User: I want to learn what makes an antibody Fv, a paired VH and VL, better against a beta-lactamase from Campylobacter sputorum. The target sequence, which may be one domain of the protein, is this: MLKKLFLFILFFCFSFGEELEEYISKCNNGDAKACLEAGVFYDSKEKDIIKRRELQKPLFQKGCDLGNGMSCLNLHSIYVFENKFIEALQYLKTGCENLNHPTSCQQLGLAYKMGDYGLNKDIKKAKFYYKKACKLGLQLSCNYAKEL
The starting design, VH then VL, is this: VH: QVQLVQSGGEVKKPGASVKVSCKASGYTFTNDLISWVRQAPGQGLEWMGWILMGADLDNYEQKFQGRVTMTTDTSTGTAYMELRSLTSDDTAVYYCARGLRLPGKPDITAVMAVWGQGTTVTVSS VL: DIQLTQSPDSLAVSLGERATINCKSSQSIYDDYNKKNKLAWYQQKPGQPPKLLIYWASTRASGVPDRFSGSGSGTDFTLTISSLQAEDVAVYYCQQDYRMDITFGGGTKVDIK

The two are predicted to dock like this:
Amino acid sequence: MLKKLFLFILFFCFSFGEELEEYISKCNNGDAKACLEAGVFYDSKEKDIIKRRELQKPLFQKGCDLGNGMSCLNLHSIYVFENKFIEALQYLKTGCENLNHPTSCQQLGLAYKMGDYGLNKDIKKAKFYYKKACKLGLQLSCNYAKEL
Amino acid sequence: QVQLVQSGGEVKKPGASVKVSCKASGYTFTNDLISWVRQAPGQGLEWMGWILMGADLDNYEQKFQGRVTMTTDTSTGTAYMELRSLTSDDTAVYYCARGLRLPGKPDITAVMAVWGQGTTVTVSS
Amino acid sequence: DIQLTQSPDSLAVSLGERATINCKSSQSIYDDYNKKNKLAWYQQKPGQPPKLLIYWASTRASGVPDRFSGSGSGTDFTLTISSLQAEDVAVYYCQQDYRMDITFGGGTKVDIK
């Protein structure tokens, strides 16, 4: 009786995790988008927001390392939540400069406009990164560049 | 001068869905936290969730998980909240609100500094 | 879930007198990441969206009159209106955002006596 109940509980727990485990497996095999999707699963699946972020960080880190720009931006945002602005800026730059992620470039343009993350305000760099985001498809960044 | 302009009021039947839009104007910020809050007639404020503008990070209140979907469109600066499987208990004014952001530090908080005008959703048979 | 309990549910105060509203959280909302007590106060008048008054327990939002002040730490917080004006008749809500997980208090209705 007790051993059957224990096996039933283990089986029940694994059935929920099959979709997530598939994304993690694909992530470990070099699928950058699967890393992003695995990390995003925790938004609704882990109620403890501190534990959630600790589970998300390694997945977004791997997605970023594999070339997924949204993973870099998500990781940047987690570091902002944690008041870790040096790390946050590093991943924002990776997303924009190395991966040409449009939203990362728009955010970096804003960062130079406002002097965020310990940057000195630099309107010329702000305009440069807004123009880069514009060229990458963000129409709103085209307008921001013109307003500077 | 940041403004949040919401879509117009809606009347829905039970079992339907509603999608409310919230458009930001007058600012160039991304990485803003957008909260959704509702208020039933004669009741207090009820937080529904937040979504981070331009990122795939959100946090829904437990009671709405499975029924709510929050999305953003960074190309237009618009946030969306969709609530499915409506009942009469969902009759409320729905607000979007932007998190507080201080100059020089992109400190993301869920302090609701700027509010939309509200969208009245009425669910009646 | 962190619960916020406001007291009183309603109060009536004479013009020019002091109004005091309490908010108690079910656990500490001091956040080691930002070194802030994660509590905000809002004013809501009928037919209007809420308006931010105080954040981080004691920091007054831009444009909010000096008669509004916030105090407290950990679990016990207070909003004070030092000299009630006619335009201060409203419902007041506290709100916590500890670790980005949000709840509101039940509200306190303030009327003129």
């Amino acid at each position: 009786m007790l051993k059957k109940l224990f096996l039933f509980i283990l089986f029940f727990c694994f059935s929920f995790g099959e979709e997530l485990e598939e994304y993690i497996s694909k992530c470990n095999n070099g699928d950058a988008k699967a890393c992003l999707e695995a990390g995003v699963f925790y938004d609704s699946k882990e109620k403890d927001i501190i534990k959630r972020r600790e589970l998300q960080k390694p997945l977004f880190q791997k997605g970023c390392d594999l070339g997924n720009g949204m993973s870099c931006l998500n990781l940047h945002s987690i570091y902002v939540f944690e008041n870790k602005f040096i790390e946050a800026l590093q991943y924002l730059k990776t997303g924009c400069e190395n991966l040409n992620h449009p939203t990362s470039c728009q955010q970096l343009g804003l960062a130079y406009k406002m002097g965020d993350y310990g940057l000195n305000k630099d309107i010329k760099k702000a305009k440069f990164y807004y123009k880069k985001a514009c060229k990458l498809g963000l129409q709103l960044s085209c307008n921001y560049a013109k307003e500077l | 001068q940041v403004q949040l302009v919401q879509s117009g009021g809606e009347v829905k039947k039970p079992g339907a869905s509603v999608k409310v839009s919230c458009k930001a104007s007058g600012y160039t910020f991304t990485n803003d936290l957008i909260s959704w809050v509702r208020q039933a007639p004669g009741q207090g404020l009820e937080w529904m969730g937040w979504i981070l503008m331009g990122a795939d990070l959100d946090n829904y209140e437990q009671k709405f998980q499975g029924r709510v979907t929050m999305t953003t469109d960074t190309s237009t600066g618009t946030a969306y909240m969709e609530l499915r499987s409506l009942t009469s208990d969902d009759t409320a004014v729905y607000y979007c609100a932007r998190g507080l952001r201080l100059p020089g530090k992109p400190d993301i908080t869920a302090v609701m500094a700027v509010w939309g005008q509200g969208t009245t959703v009425t669910v009646s048979s | 879930d962190i619960q916020l309990t406001q007291s009183p549910d309603s109060l009536a105060v004479s013009l020019g007198e002091r109004a005091t509203i309490n908010c108690k959280s079910s656990q500490s909302i001091y956040d080691d990441y930002n070194k802030k007590n994660k509590l905000a106060w809002y004013q809501q008048k009928p037919g209007q969206p809420p308006k931010l008054l105080i954040y981080w327990a004691s920091t007054r939002a831009s444009g909010v009159p000096d008669r509004f002040s916030g105090s407290g730490s950990g679990t016990d917080f207070t909003l004070t209106i030092s000299s009630l004006q006619a335009e201060d008749v409203a419902v007041y809500y506290c709100q916590q955002d500890y670790r980005m997980d949000i709840t509101f208090g039940g509200g306190t209705k303030v009327d003129i006596k």
How does it sit?

Reply: Residues are numbered sequentially along each chain. Everything here, structures and outcomes alike, is computed; nothing has been measured.

In the model, VH does most of the work. Its CDR-H2 lies over a greasy patch of the target: W50 and L52 pack on target F81, L57 on F60, and D56 on V40 and M70. D56 also makes a backbone H-bond to N74, and N59 an H-bond to R52, while D58 sits close to the like-charged D43. In CDR-H1, F29 packs on L110, and T30 and N31 make H-bonds to Q107 and S77. In CDR-H3, R101 forms a salt bridge with D116, P106 packs on F85, D116 and Y117, and I108 packs on V80 and F81. VL adds Y33 against I50 and E82, R99 against I50, and M100 against F81.

User: Start with a small mutation in CDR-H2 of VH, N to D at position 59. What happens?

Reply: N59 begins with an H-bond to target R52. Computed binding stays about level, so the starting design remains the parent. D59 now forms a salt bridge with R52. Probably a charged contact and a polar one with the same partner are worth roughly the same here.

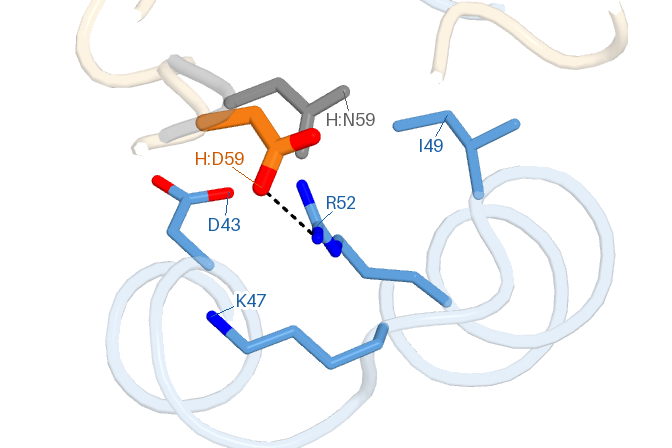
VH N59D, with the old side chain in gray, the new one in orange and target residues D43, K47, I49 and R52 in blue. Throughout, dashed lines are the polar contacts of just the one model drawn; some don't hold up in repeat predictions, and the text doesn't count them.

User: Now three mutations together: in VH, Y to W at position 27 and P to S at position 106; in VL, R to Q at position 99.

Reply: In the parent, Y27 of CDR-H1 only grazes Y144, P106 of CDR-H3 packs on F85, D116 and Y117, and R99 of CDR-L3 packs on I50. This mutant is far less likely to bind, by the model, and is dropped. The prediction doesn't settle on a trustworthy placement, so there are no new contacts to interpret. Serine is smaller and more polar than proline, which may weaken the packing on F85, but the trio can't be untangled.

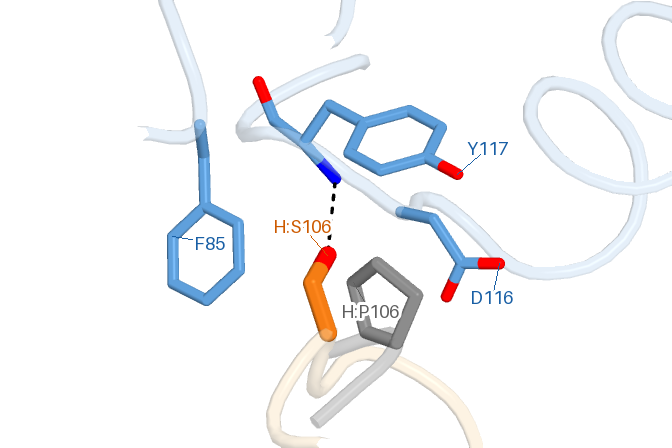
VH P106S, near target residues F85, D116 and Y117.

User: What about D to F at position 56 and N to F at position 59 in VH, with M to A at position 100 in VL?

Reply: D56 packs on V40 and M70 and has its backbone H-bond to N74; N59 has its H-bond to R52; M100 of CDR-L3 packs on F81. The mutant is predicted to bind worse, and the parent stays. F56 keeps the backbone H-bond and adds packing on L36. F59 packs on I49 and R52 but gives up the H-bond, and A100 has little contact left with F81. Elsewhere, VH P103 gains packing on M114. Alanine's small side chain may leave the F81 contact too thin, though the mutations aren't separated here.

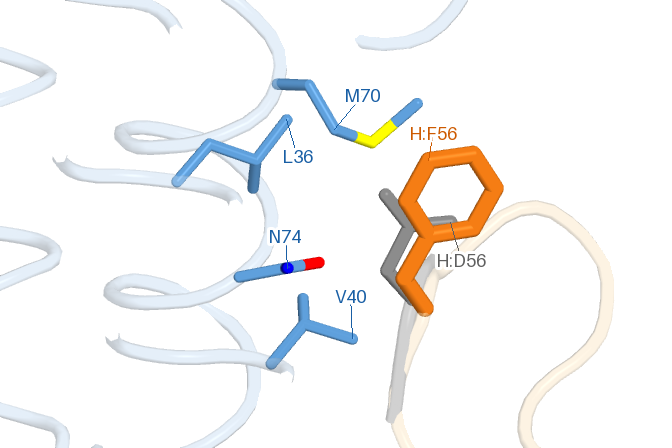
VH D56F, near target residues L36, V40, M70 and N74.

User: Take that VL position alone, then: M to F at position 100.

Reply: M100 packs on target F81. With this single mutation, predicted affinity increases, and the mutant becomes the new parent, so F100 is carried forward. F100 still packs on F81, and T30 of VH gains packing on Q107. An aromatic ring is a natural partner for another aromatic ring, which is a likely reason for the modelled gain.

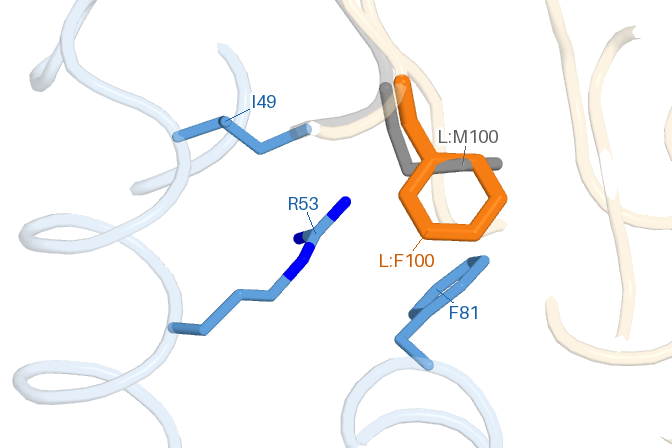
VL M100F, near target residues I49, R53 and F81.

User: Next, D to E at position 107 in VH, with D to S at position 32 and D to N at position 97 in VL.

Reply: D107, in CDR-H3, lies at the edge of N83 and F85. D32 in CDR-L1 and D97 in CDR-L3 have no steady contact with the target. The mutant outperforms the parent in silico, and all three mutations are carried forward. Yet little changes at the interface: E107 touches V80, N83 and F85 lightly, S32 and N97 still make no steady contact, and D56 gains packing on V40. The contacts don't explain the improvement, and no single mutation can claim it.

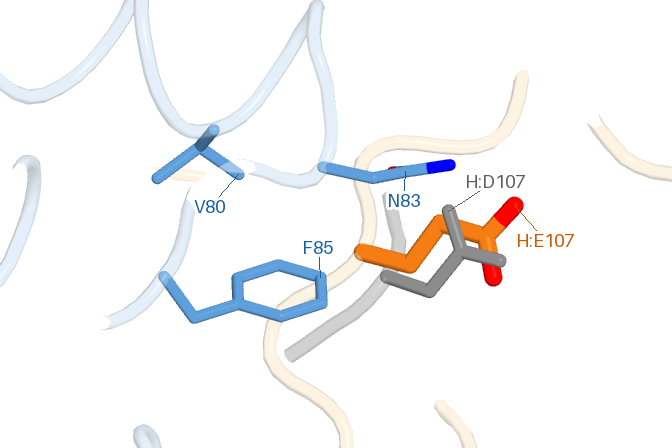
VH D107E, near target residues V80, N83 and F85.

User: Then three in VH: T to A at position 28, T to N at position 30 and D to A at position 58.

Reply: T28 makes a backbone H-bond to Y144. T30 packs on L73 and Q107, with a backbone H-bond to Q107. D58 packs on D43 despite the like charge, and its backbone bonds to D43 and R52. Computed binding barely moves, and the parent stays. A28 packs on Y144, the N30 side chain makes an H-bond to the backbone of Q107, and A58 keeps its backbone H-bonds. Nearby, G26, Y27 and F29 lose contacts with Y144 and L110. Removing the charge beside D43 may help, with those losses offsetting it, but the combination can't show that.

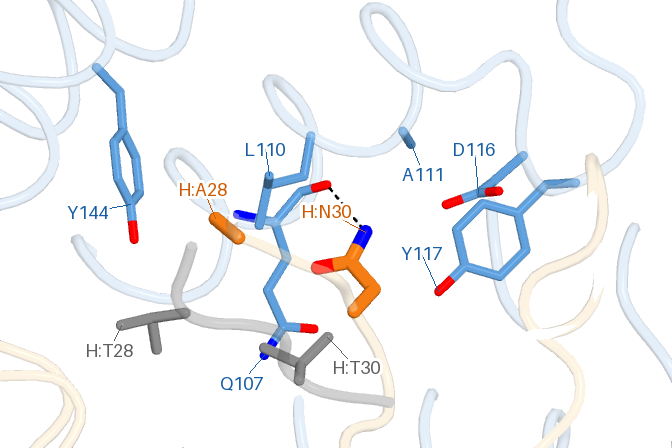
VH T28A and T30N, near target residues Q107, L110, A111, D116, Y117 and Y144.

User: How about Y to H at position 27, A to V at position 55 and L to F at position 57, all in VH?

Reply: In this parent, Y27 packs on L110, K113, Y130 and Y144 and makes an H-bond to K113. A55 only brushes N74 and S77, and L57 packs on F60. The mutant underperforms in silico and is set aside. H27 loses L110 but makes H-bonds to Y130 and E147, V55 packs on L73, and F57 turns up against R52 and F81 instead of F60. D56 loses its packing on M70 and its backbone H-bond to N74, and N59 loses its H-bond to R52. The bulkier side chains at 55 and 57 may disturb CDR-H2, costing more than the new contacts return.

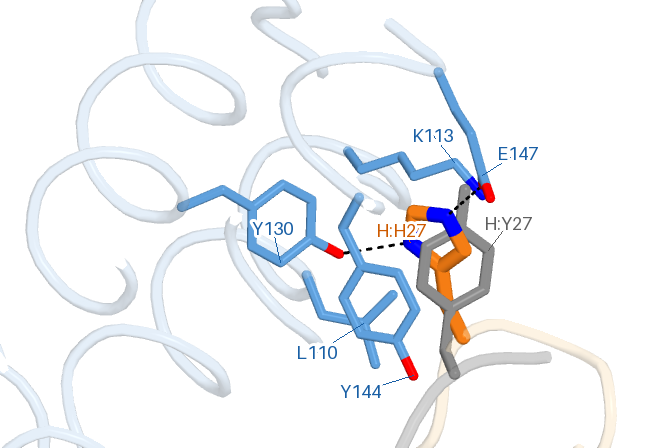
VH Y27H, near target residues L110, K113, Y130, Y144 and E147.

User: In CDR-H3, try R to I at position 101, G to N at position 104 and K to R at position 105.

Reply: R101 holds a salt bridge with D116, G104 lies lightly against G115 and D116, and K105 brushes D116. Predicted affinity falls sharply, and the parent stays. The mutant has no reliable modelled placement, so its contacts can't be read. Isoleucine carries no charge to pair with D116, which is a plausible part of the loss, though the other two mutations could share it.

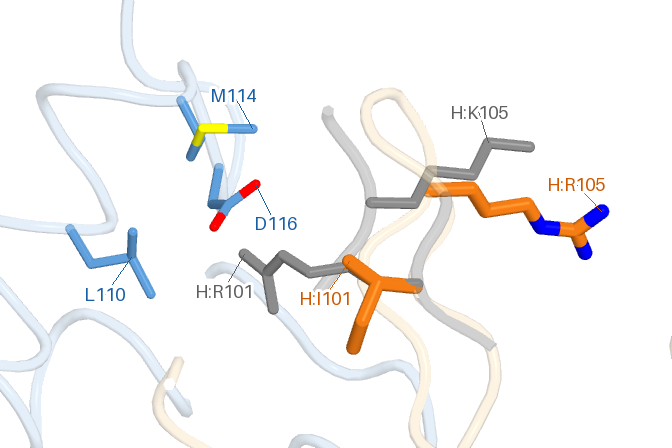
VH R101I and K105R, near target residues L110, M114 and D116.

User: And D to P at position 56, P to G at position 106 and I to F at position 108, again in VH?

Reply: D56 has its packing on V40 and M70 and its backbone H-bond to N74; P106 packs on F85, D116 and Y117; I108 packs on V80 and F81. By the model, this mutant is less likely to bind, so nothing is carried forward. P56 keeps only faint contact with D43, M70 and N74. G106 swaps its packing for a backbone H-bond to D116, while F108 adds S77 to its old partners. T28, L33 and A55 gain packing, but G26 and Y27 lose contacts with Y144 and K113. Glycine has no side chain to cover F85, a likely cost alongside the weakened contact at 56.

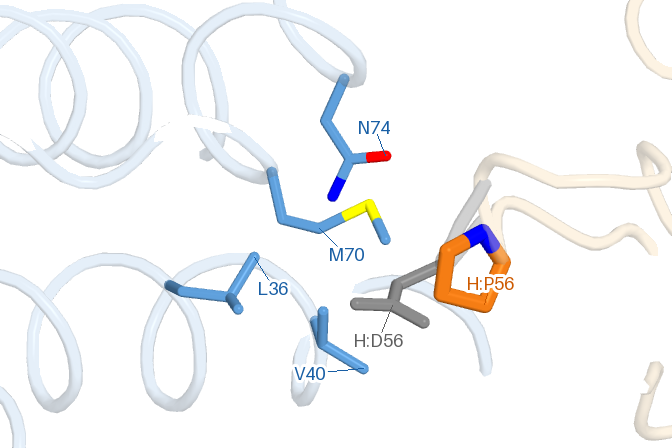
VH D56P, near target residues L36, V40, M70 and N74.

User: Now G to M at position 104 in VH, with R to Y at position 99 and F to I at position 100 in VL.

Reply: G104 sits lightly by G115 and D116, R99 packs on I50, and F100 packs on F81. The mutant is predicted to bind much worse, and the parent stays. M104 packs on G118, Y99 drifts to a weak contact with K47 and D48, and I100 packs on I49 and R52 rather than F81. There are gains, including an H-bond from VL N34 to N83, but G26, T30 and N31 of VH lose contacts. Losing the aromatic pairing with F81 is a reasonable suspect, not an isolated cause.

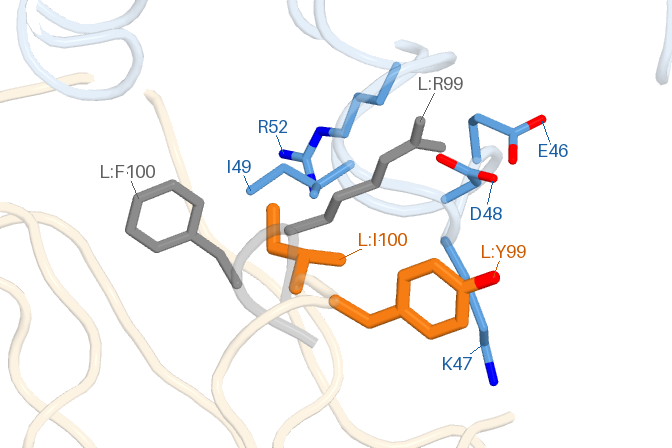
VL R99Y and F100I, near target residues E46, K47, D48, I49 and R52.

User: Try VH again: T to V at position 28, G to P at position 104 and I to M at position 108.

Reply: T28 has its backbone H-bond to Y144, G104 only skims G115 and D116, and I108 packs on V80 and F81. Predicted binding is essentially unchanged, and the parent stays. V28 keeps the backbone H-bond and packs on L140 and Y144, P104 makes a backbone H-bond with Y117, and M108 holds the same partners as I108. N31 gains an H-bond to S77, but T30 loses its packing on L73 and its backbone H-bond to Q107. The modelled gains and losses seem to cancel.

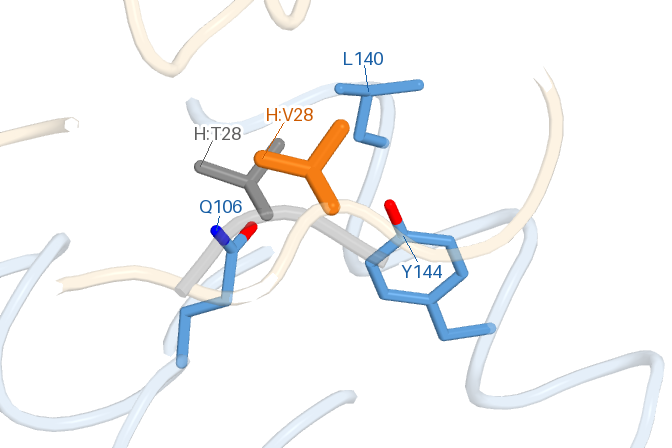
VH T28V, near target residues Q106, L140 and Y144.

User: What does a single charge swap in CDR-L3 do, D to R at position 101 of VL?

Reply: D101 has no steady contact with the target. Computed binding goes down, and the mutation is rejected. R101 now packs on K47, placing two positive charges close together. Since this is the only mutation, that repulsion is the likely reason.

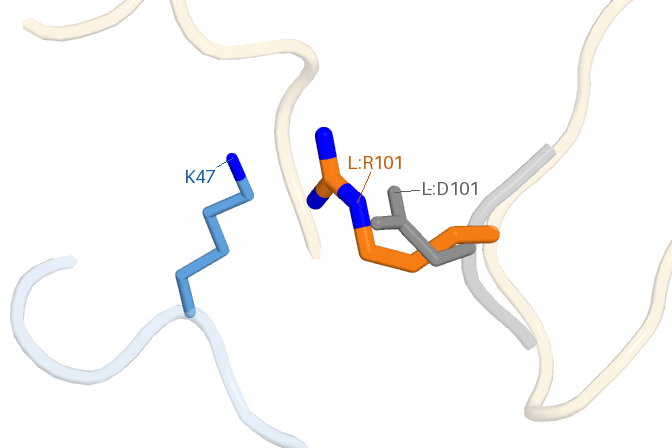
VL D101R, near target residue K47.

User: And F to S at position 29 in CDR-H1 of VH?

Reply: F29 packs on target L110. The mutant is more likely to bind, by the model, and becomes the new parent, carrying S29 forward. S29 trades the greasy contact for an H-bond to Q107. The salt bridge between VH R101 and D116 and the packing of VL Y33 on E82 both disappear, so the improvement comes despite losses. A small polar side chain probably suits the polar Q107 better.

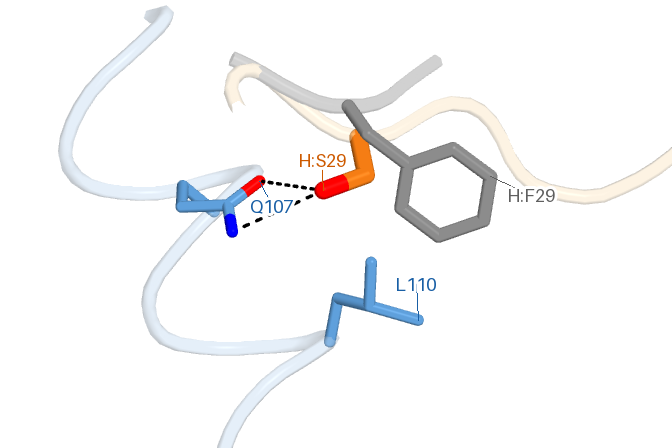
VH F29S, near target residues Q107 and L110.

User: Does L to M at position 57 of VH matter?

Reply: L57 packs on F60. The outcome is a near tie, so the parent keeps L57. M57 leaves F60 and packs on N74, I78 and F81, and A55 gains packing on L73. Both side chains are greasy and similar in size, which may be why the model hardly separates them.

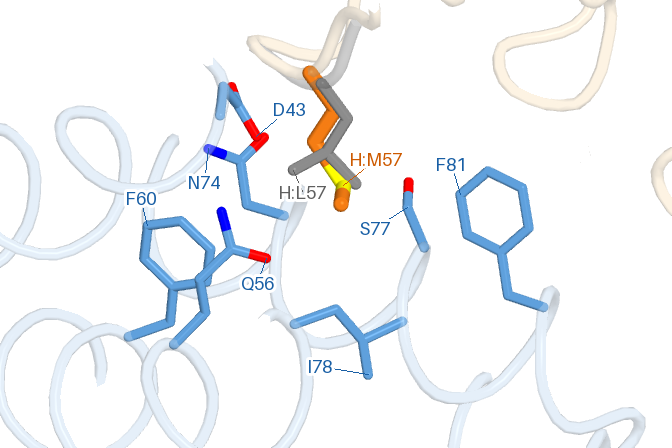
VH L57M, near target residues D43, Q56, F60, N74, S77, I78 and F81.

User: Consider Y to F at position 27, W to F at position 50 and I to N at position 108 in VH.

Reply: Y27 packs on L110, K113, Y130 and Y144 and makes an H-bond to E147. W50 packs on F81, and I108 on V80 and F81. Predicted affinity decreases, and the parent stays. F27 keeps much of the packing and adds E147 and L148, but has no hydroxyl for the H-bond. F50 barely reaches I49 and F81, and N108 keeps F81 but loses V80. T28 gains an H-bond to Y144 and T74 packs on L138. Thinner, more polar cover over F81 and V80 is the likely weakness, with the shares unknown.

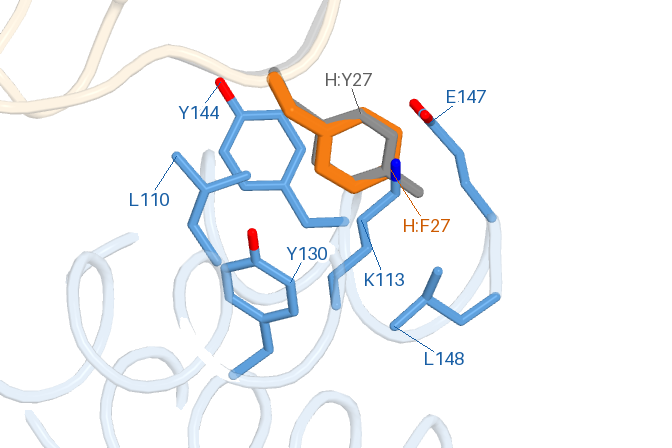
VH Y27F, near target residues L110, K113, Y130, Y144, E147 and L148.

User: So which design stands as the best?

Reply: The parent carrying F29S and D107E in VH, and D32S, D97N and M100F in VL. Its predicted binding is far better than the starting design's, and its modelled interface is confident. The sequence, VH then VL, is this: VH: QVQLVQSGGEVKKPGASVKVSCKASGYTSTNDLISWVRQAPGQGLEWMGWILMGADLDNYEQKFQGRVTMTTDTSTGTAYMELRSLTSDDTAVYYCARGLRLPGKPEITAVMAVWGQGTTVTVSS VL: DIQLTQSPDSLAVSLGERATINCKSSQSIYDSYNKKNKLAWYQQKPGQPPKLLIYWASTRASGVPDRFSGSGSGTDFTLTISSLQAEDVAVYYCQQNYRFDITFGGGTKVDIK

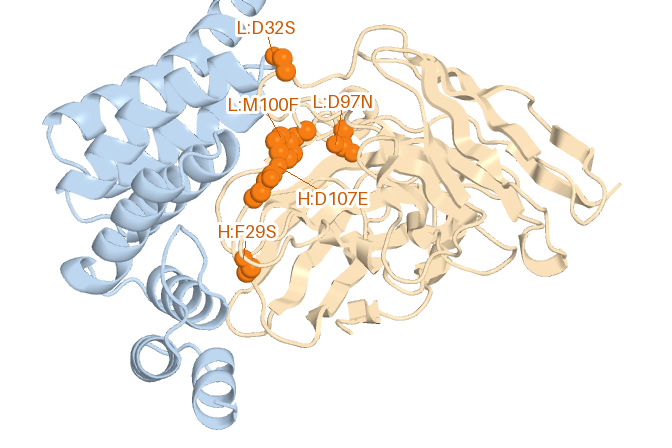
The whole final complex, with the target in pale blue, the binder in pale orange and the side chains that differ from the start as orange spheres.

User: What does this target want from a binder?

Reply: The predictions favor greasy cover over F81 and its neighbors. VH W50, L52 and I108 supply it with VL F100, where phenylalanine beats methionine on its own; alanine and isoleucine there appear only in losing combinations. At VH 108, methionine is tolerated in a mixed mutant, while phenylalanine and asparagine sit in worse ones. At VH 57, leucine and methionine are about equal.

Around that patch, polar contacts count. Keep D56 in VH, since phenylalanine and proline both appear in weaker combinations. At 59, N or D can partner R52. At 29, a small polar serine by Q107 is favored over phenylalanine. Y27 combines packing with an H-bond, and no mutant replacing it does better, though it is never tested alone. Position 28 looks forgiving.

P106 is worth keeping against F85 and Y117, again on combined evidence. R101 of VH is less certain: its replacement falls in a very poor trio, yet the best design does without its salt bridge to D116. The clearest thing to avoid is positive charge at VL 101, beside K47.